Fitting a nanobody to a helical DUF1844 protein

A helical surface that mixes hydrocarbon, aromatic rings and charged groups poses an awkward chemical problem. A binder has to cover the oily patches while finding partners for any polar groups it shields from water. Here the surface belongs to a DUF1844 domain-containing protein from an unclassified Desulfuromonas, and the binder is a nanobody. Every structure and binding outcome below comes from prediction, and none has been measured.

The target sequence: MRISDRYRMVFDAISGHLARMRQAEQEKTAGVLDCIANAVSELRAQLETVGEIPQIKLEQRLAPILLSVHALLDRARVLLEADGCNDDAAAIWELEQQIYRLLNDL

The starting nanobody: QVQLVESGGGLVQPGGRLRLSCAASGFTGSPSVMQWYRQSPGTERELVAAIIGSRGFIDYGDSVKGRFTISRDNAKTTVYLEMNSLKPEDTATYYCSAHYKKQRYWGRGTQVTVSS

The predicted pose of the binder on its target:
Amino acid sequence: MRISDRYRMVFDAISGHLARMRQAEQEKTAGVLDCIANAVSELRAQLETVGEIPQIKLEQRLAPILLSVHALLDRARVLLEADGCNDDAAAIWELEQQIYRLLNDL
Amino acid sequence: QVQLVESGGGLVQPGGRLRLSCAASGFTGSPSVMQWYRQSPGTERELVAAIIGSRGFIDYGDSVKGRFTISRDNAKTTVYLEMNSLKPEDTATYYCSAHYKKQRYWGRGTQVTVSS
């Protein structure tokens, strides 16, 4: 599977999770929603052109984005764990694992 | 049993420097992520720095970029934080964190106090 396809899959997974959390109306996790929304925004900025990045340039172009996204997701997970929201924290953990795997494969 | 032990905290004047260490034990391999977090009273924990994956990608919190440096000794599973140009705003308890086999581990924390 191409890196660009995996990038789009990560975007879809994170966007989908944000949508589910917003439907749950979790006011106690407002900072969490901001973190995840910012992560989605970071990924969206490269989304339409990720397939045009030459193989030799993938790390240079994508690593900064993926690191920023990881930091935002990890902050959200720390907040969720502090509030005892274990199911949501576990879901963020799985999203973080997708980021780790993509970073390692650049 | 996985353990993380921080050291190197202390009292320092503004503009000073400190070097924190985090010794990891009980791992059967390298952690996937090693991080420094910090927390001041009445605030949430905030990311300071991270080393991510076997390739060692590095990220910093915005407030410490250019002043702090994270590094890792893979042979000893030890992570360091070099802190330069310290400010009163850097006063906090600094926690080491590691991601290993689907779990997050925290150290006990080490206090850094920056005051004149």
């Amino acid at each position: 599977m191409r890196i660009s396809d995996r990038y789009r899959m990560v975007f879809d997974a994170i966007s989908g999770h944000l949508a589910r959390m917003r439907q749950a109306e979790q006011e106690k996790t407002a900072g969490v929603l901001d973190c995840i929304a910012n992560a989605v925004s970071e990924l969206r900025a490269q989304l339409e052109t990720v397939g045009e990045i030459p193989q030799i340039k993938l790390e240079q172009r994508l690593a900064p984005i993926l690191l920023s996204v990881h930091a935002l997701l990890d902050r959200a997970r720390v907040l969720l764990e502090a509030d005892g929201c274990n199911d949501d924290a576990a879901a963020i953990w799985e999203l973080e694992q997708q980021i780790y795997r993509l970073l390692n494969d650049l | 049993q996985v353990q993380l032990v921080e050291s190197g905290g202390g009292l320092v004047q503004p503009g000073g420097r400190l070097r924190l260490s985090c010794a990891a034990s009980g791992f059967t391999g390298s952690p996937s992520v090693m991080q420094w977090y910090r927390q001041s009273p009445g605030t949430e924990r905030e990311l300071v720095a991270a080393i991510i994956g076997s390739r060692g990608f590095i990220d910093y919190g915005d407030s410490v970029k250019g002043r702090f440096t994270i590094s890792r000794d893979n042979a000893k599973t030890t992570v360091y934080l070099e802190m330069n140009s310290l400010k009163p705003e850097d006063t906090a308890t600094y926690y080491c964190s590691a991601h290993y086999k689907k779990q997050r581990y925290w150290g006990r924390g080490t206090q850094v106090t920056v005051s004149s």

Numbering runs sequentially along each chain, with no antibody scheme. All mutations are in the nanobody, and each design is built on the best so far, called the parent.

At the outset, the nanobody's CDR2 loop lies by target E59, A63, L67 and H70, CDR1 by target Y100, and CDR3 by target W93. Binder Q35 and Y37 hydrogen-bond to target D74, which also forms a salt bridge with binder R104.

Does K102D+Q103E increase predicted binding, decrease it or leave it unchanged? It decreases it sharply. In the parent's CDR3, K102 rests against target W93 and Q103 just brushes it. The variant cannot be placed reliably on the target. Two new acids near target E94 may be repelled, though their separate effects are unknown.

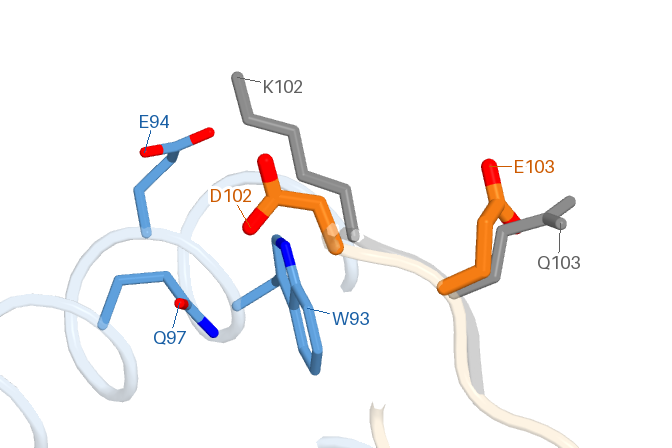
K102D+Q103E laid onto the parent's pose near target W93, E94 and Q97, with old side chains gray, new ones orange and target residues blue. Throughout, dashed lines are the polar contacts of just the one model drawn; only those that persist from model to model count as bonds in the text.

Is the nanobody a worse binder in the model after I52L+H99Y? Yes, much worse. I52 in CDR2 sits against target L67 and H70, and H99 in CDR3 against target W93. Leucine moves a branch point and tyrosine adds a larger ring. Either could upset the fit, and no dependable complex emerges to show which.

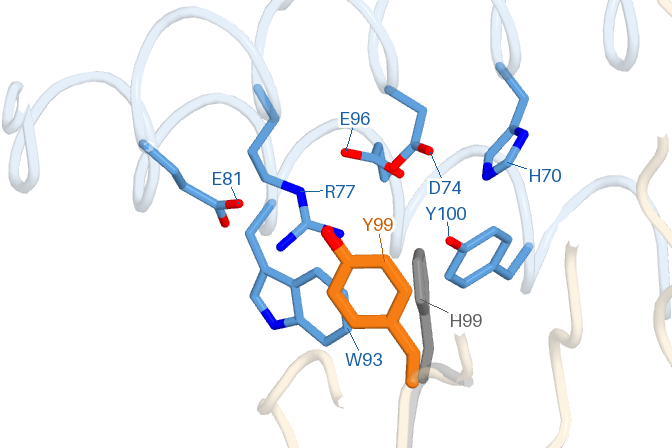
H99Y laid onto the parent's pose, with target residues including D74, R77 and W93.

Does G53N+D59L gain or lose predicted affinity? It loses a great deal. In CDR2, G53 grazes target N104 and D59 lies against target L67. Leucine seems a natural neighbor for another leucine, yet the binding arrangement becomes uncertain. Replacing the glycine may crowd or strain the loop, but the aspartate could matter too.

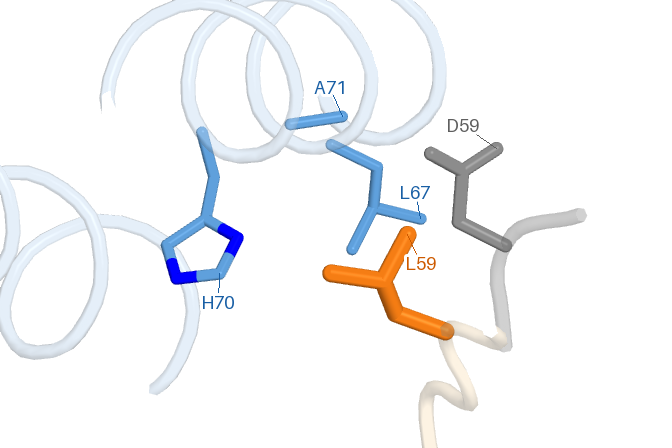
D59L beside target L67, H70 and A71.

Does R55H+H99M make a better binder in the prediction? No, a far worse one, with no trustworthy placement. R55 in CDR2 forms a salt bridge with target E59, which a shorter, mostly neutral histidine is unlikely to preserve. Methionine meanwhile removes the ring that meets target W93, so there are two plausible causes.

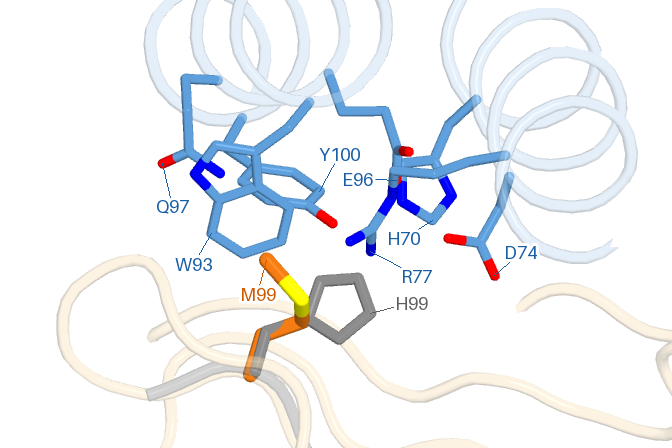
H99M laid onto the parent's pose, with target residues including D74, R77 and W93.

Does V33T+K102T compromise modelled binding? Yes, severely. V33 in CDR1 leans on target Y100, and threonine swaps one of its methyl groups for a hydroxyl. At binder position 102, threonine shortens the chain that lies along target W93. Both may weaken nonpolar contact, although the complex is too uncertain to confirm it.

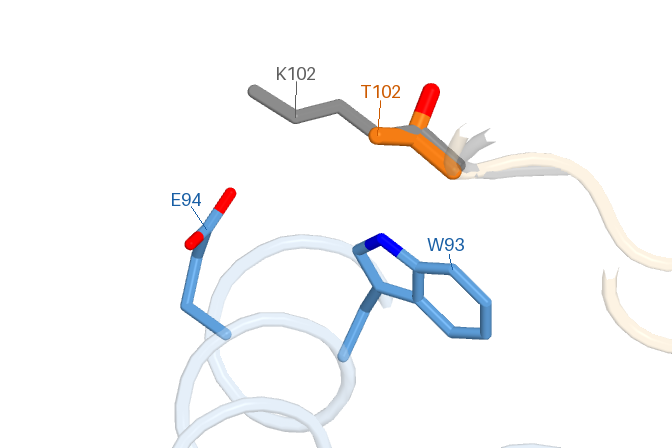
K102T laid onto the parent's pose near target W93 and E94.

Is R55K+H99W predicted to be affinity-enhancing, affinity-reducing or neutral? Strongly affinity-reducing. Lysine keeps the charge that pairs with target E59 but lacks arginine's broad hydrogen-bonding head. Tryptophan demands much more room than histidine beside target W93. The model finds no convincing fit, so preserving charge and aromaticity is not enough here.

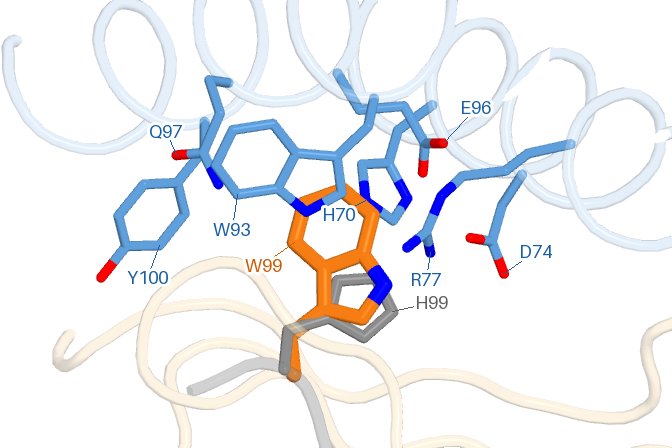
H99W among target residues including H70, D74, R77 and W93.

Does expected binding rise, fall or hold with H99W+K102L? It falls steeply. Two CDR3 residues touching target W93 become more hydrophobic, and the nanobody's position can no longer be pinned down. Target D74 and R77 are also near binder position 99 and may suit a compact polar neighbor better, though leucine's part is unresolved.

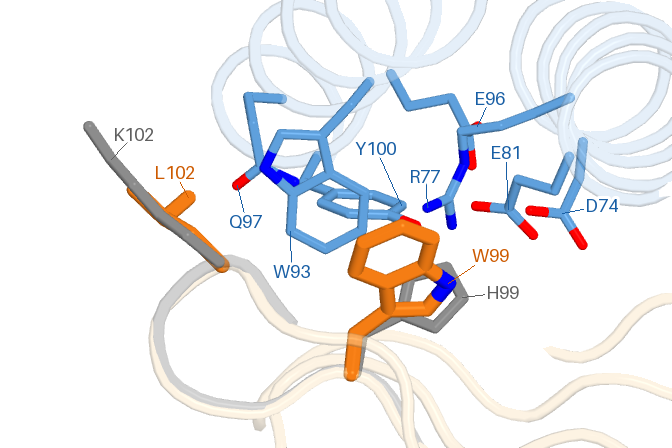
H99W+K102L laid onto the parent's pose, with target residues including D74, R77, W93 and E96.

Does S32Y leave the nanobody a worse predicted binder? No, it binds about the same in the model. Serine in CDR1 only skims target Y100, whereas tyrosine settles against it. The larger ring evidently has room, but its added contact brings no clear benefit, and the starting design remains the parent.

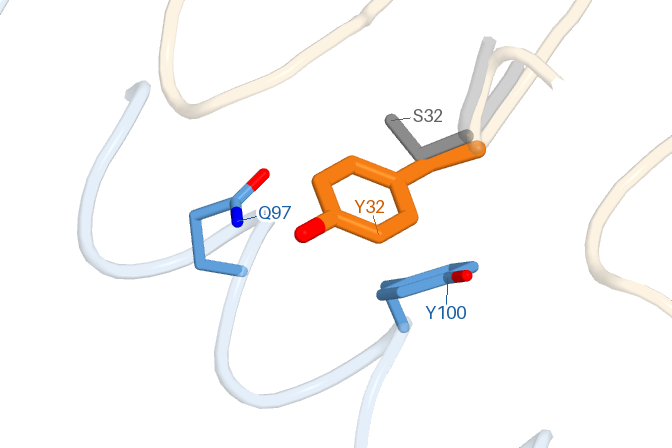
S32Y next to target Q97 and Y100.

Does P31F gain or lose computed affinity? It gains. Neither proline nor phenylalanine at this CDR1 position keeps a steady contact with the target, so the contacts do not explain the result. Releasing proline's backbone constraint might let the loop sit differently. The P31F design becomes the parent.

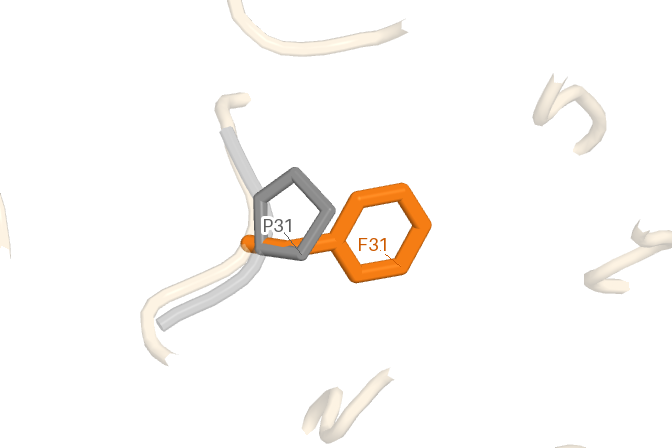
P31F, with no target residue close enough to be drawn.

Does S32L+F57E make for a better modelled binder? No, a much worse one, without a credible docked arrangement. S32 now touches target Y100, while F57 in CDR2 spans target E59, A63, L67 and L103. Glutamate would put a charge on that largely hydrophobic patch, next to another acid. That is a likely cost, but leucine may contribute.

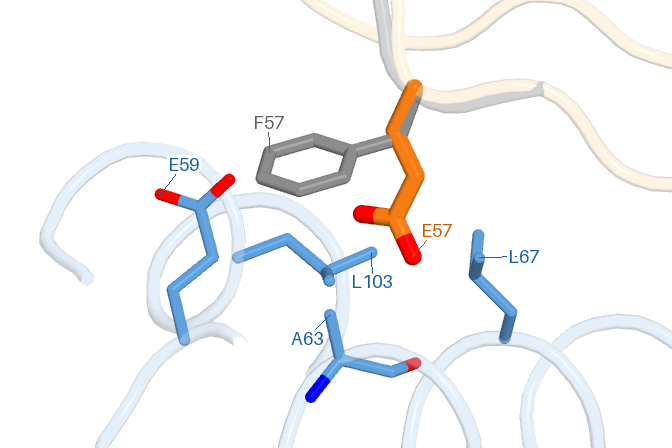
F57E laid onto the parent's pose against target E59, A63, L67 and L103.

Does F57I compromise predicted binding? Yes, heavily. The nanobody shifts to a different pose, in which isoleucine retains only target E59 from the ring's contacts, losing A63, L67 and L103. This single mutation suggests that hydrophobicity alone is insufficient and that the patch needs phenylalanine's reach and flat shape.

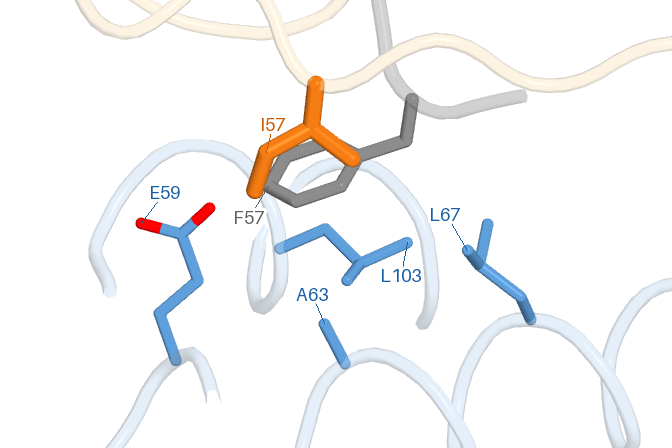
F57I with target E59, A63, L67 and L103.

Which way does I52F move predicted affinity: up, down or neither? Far down. In this parent, I52 contacts target H70, and phenylalanine reaches target L67 as well. However, binder S54 loses its backbone hydrogen bond to target N104. The ring may displace CDR2, and its extra contact does not translate into a better design.

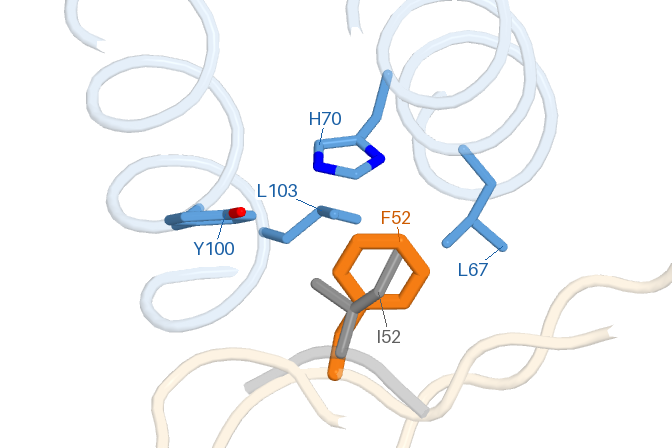
I52F among target L67, H70, Y100 and L103.

Is computed binding increased, decreased or unchanged by H99Q+K102P? Essentially unchanged. H99 here hydrogen-bonds to target R77 and touches W93. Glutamine gives up the tryptophan contact but bonds to both target D74 and R77, as suits an amide that can donate and accept. Proline keeps contact with target W93, and the binder's K101 backbone gains a hydrogen bond to it. The changes seem to balance, and neither mutation is carried forward.

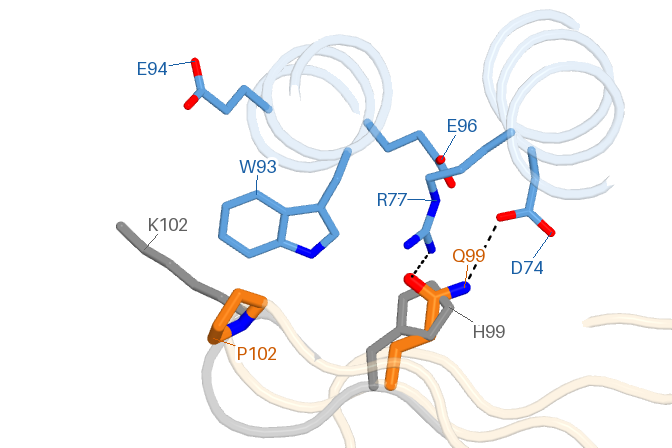
H99Q+K102P near target D74, R77, W93, E94 and E96.

Is the nanobody predicted to bind worse after R55H+D59H? Yes, far worse, and where it would sit is unclear. Besides pairing with target E59, the parent's R55 touches target N104 and hydrogen-bonds to the target's L106 backbone. Histidine probably cannot span those partners, but the other mutation also alters a contact, with target L67.

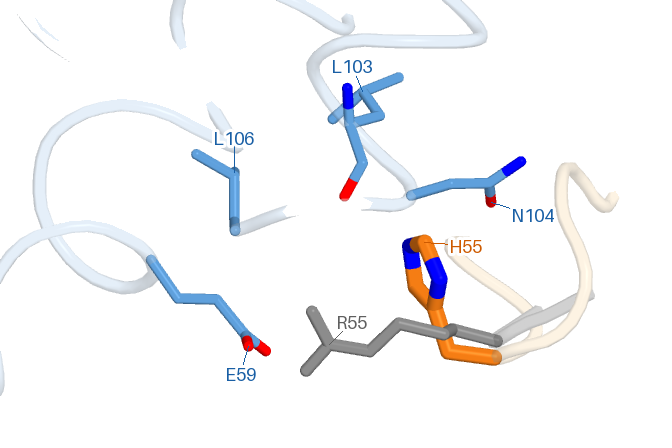
R55H laid onto the parent's pose near target E59, L103, N104 and L106.

Does I52F+K102P gain or lose affinity in the model? It gains, and becomes the parent. F52 extends isoleucine's contact with target H70 to L67 and L103, while P102 replaces lysine's side-chain contact with a backbone hydrogen bond to target W93. Binder R55 adds a bond to the target's N104 backbone, although binder S54 loses its bond to N104 and binder R104 its salt bridge to target E81. Since I52F alone fares so badly on the same parent, proline appears to make the ring workable, perhaps by stiffening CDR3.

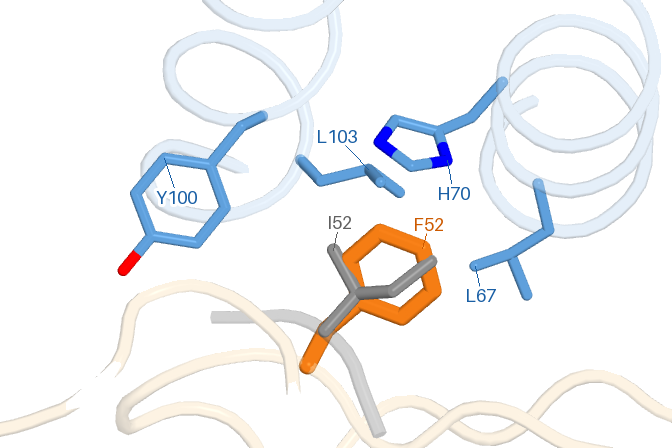
I52F, from the I52F+K102P design, among target L67, H70, Y100 and L103.

Does S32V+G53K make a better predicted binder? No, a far worse one, for which the model settles on no reliable complex. Binder S32 rests on target Y100, and G53 only just reaches it. Branched valine and long, charged lysine could both crowd that area. As with G53N, the loss of glycine is a suspect that is not isolated.

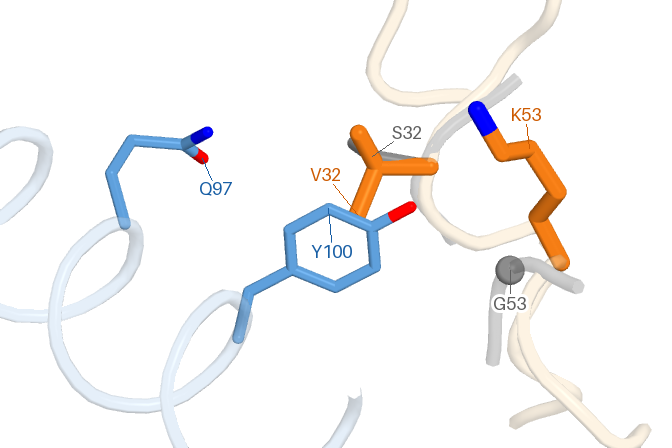
S32V+G53K laid onto the parent's pose beside target Q97 and Y100.

Does P102R compromise expected binding? Yes, greatly. Arginine preserves the backbone hydrogen bond to target W93, lies against its ring and adds a salt bridge to target E94. These contacts do not account for the loss. As with lysine in the lone I52F design, a flexible residue here may fail to hold CDR3 as F52 requires.

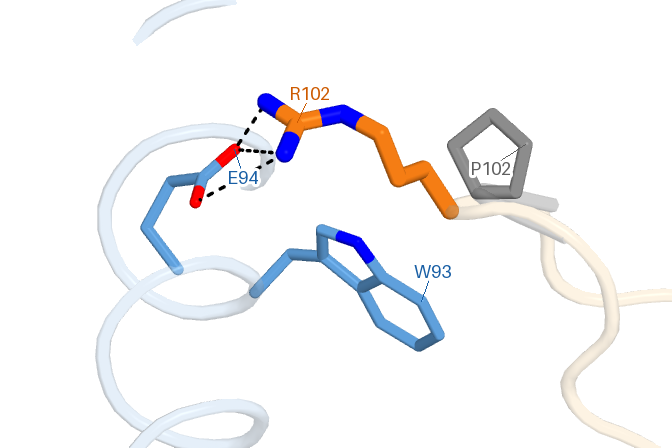
P102R beside target W93 and E94.

Does S32Y+H99Q enhance predicted affinity, reduce it or prove neutral? It enhances it, and both mutations are kept. Where serine touches target Y100, tyrosine contacts Y100 and H70 and hydrogen-bonds to H70 and Q97. Glutamine exchanges histidine's contact with target W93 for bonds to target D74 and R77. Binder R104 regains target E81, binder F52 leaves target L103, and binder P102 trades its hydrogen bond to target W93 for packing. Both mutations appear in earlier neutral designs, so the gain may reflect their pairing or the new parent.

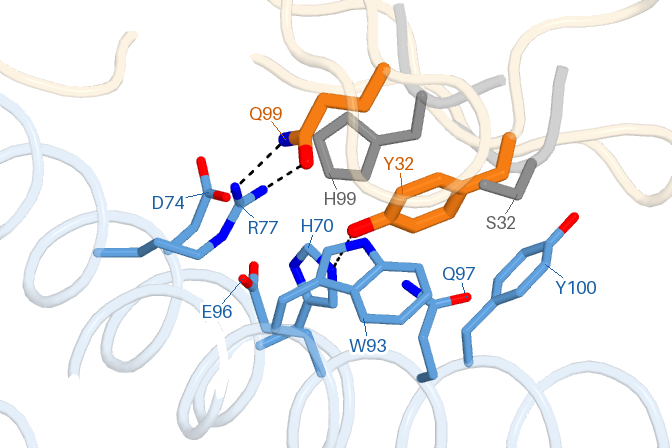
S32Y+H99Q among target residues including H70, D74, R77, Q97 and Y100.

This last design, P31F+S32Y+I52F+H99Q+K102P, is the best overall. It is predicted to bind far better than the start, with a confidently modelled interface.

The final sequence: QVQLVESGGGLVQPGGRLRLSCAASGFTGSFYVMQWYRQSPGTERELVAAIFGSRGFIDYGDSVKGRFTISRDNAKTTVYLEMNSLKPEDTATYYCSAQYKPQRYWGRGTQVTVSS

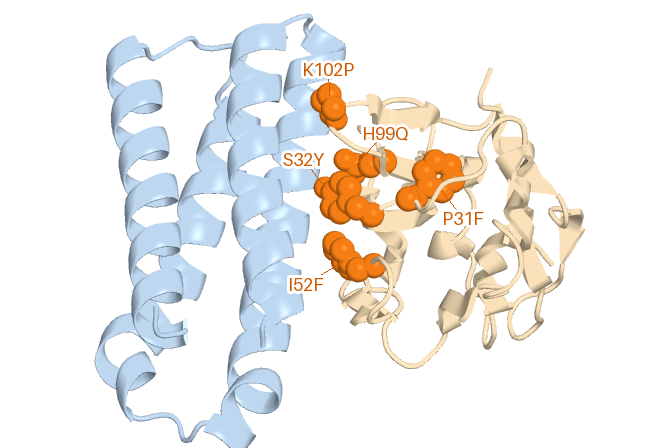
The whole final complex, with the target pale blue, the binder pale orange and side chains that differ from the start as orange spheres.

The predictions favor aromatic cover over the target's nonpolar patches: binder F57 across target A63, L67 and L103, with binder F52 and Y32 around target H70 and Y100. F52 is favored only alongside proline at binder position 102, next to target W93. Phenylalanine also beats proline at binder position 31, apparently indirectly.

The charged parts of the target are best served by well-placed polar partners. Target D74 takes bonds from binder Q35, Y37, Q99 and R104, with Q99 also reaching target R77 and R104 reaching target E81. Binder R55 links target E59 to the backbone at the target's C-terminus. Framework residues Y37, W106, L47 and E44 complete the interface over target V78, A71 and L79.

The clearest things to avoid in these models are swapping the binder's F57 for isoleucine and pairing F52 with lysine or arginine at position 102. Replacing binder G53, R55 or D59, putting large hydrophobic residues at position 99, and adding acids to CDR3 also look risky, though those mutations appear only in pairs. Throughout, the predictions favor side chains that work together, and an extra contact alone is no guarantee of improvement.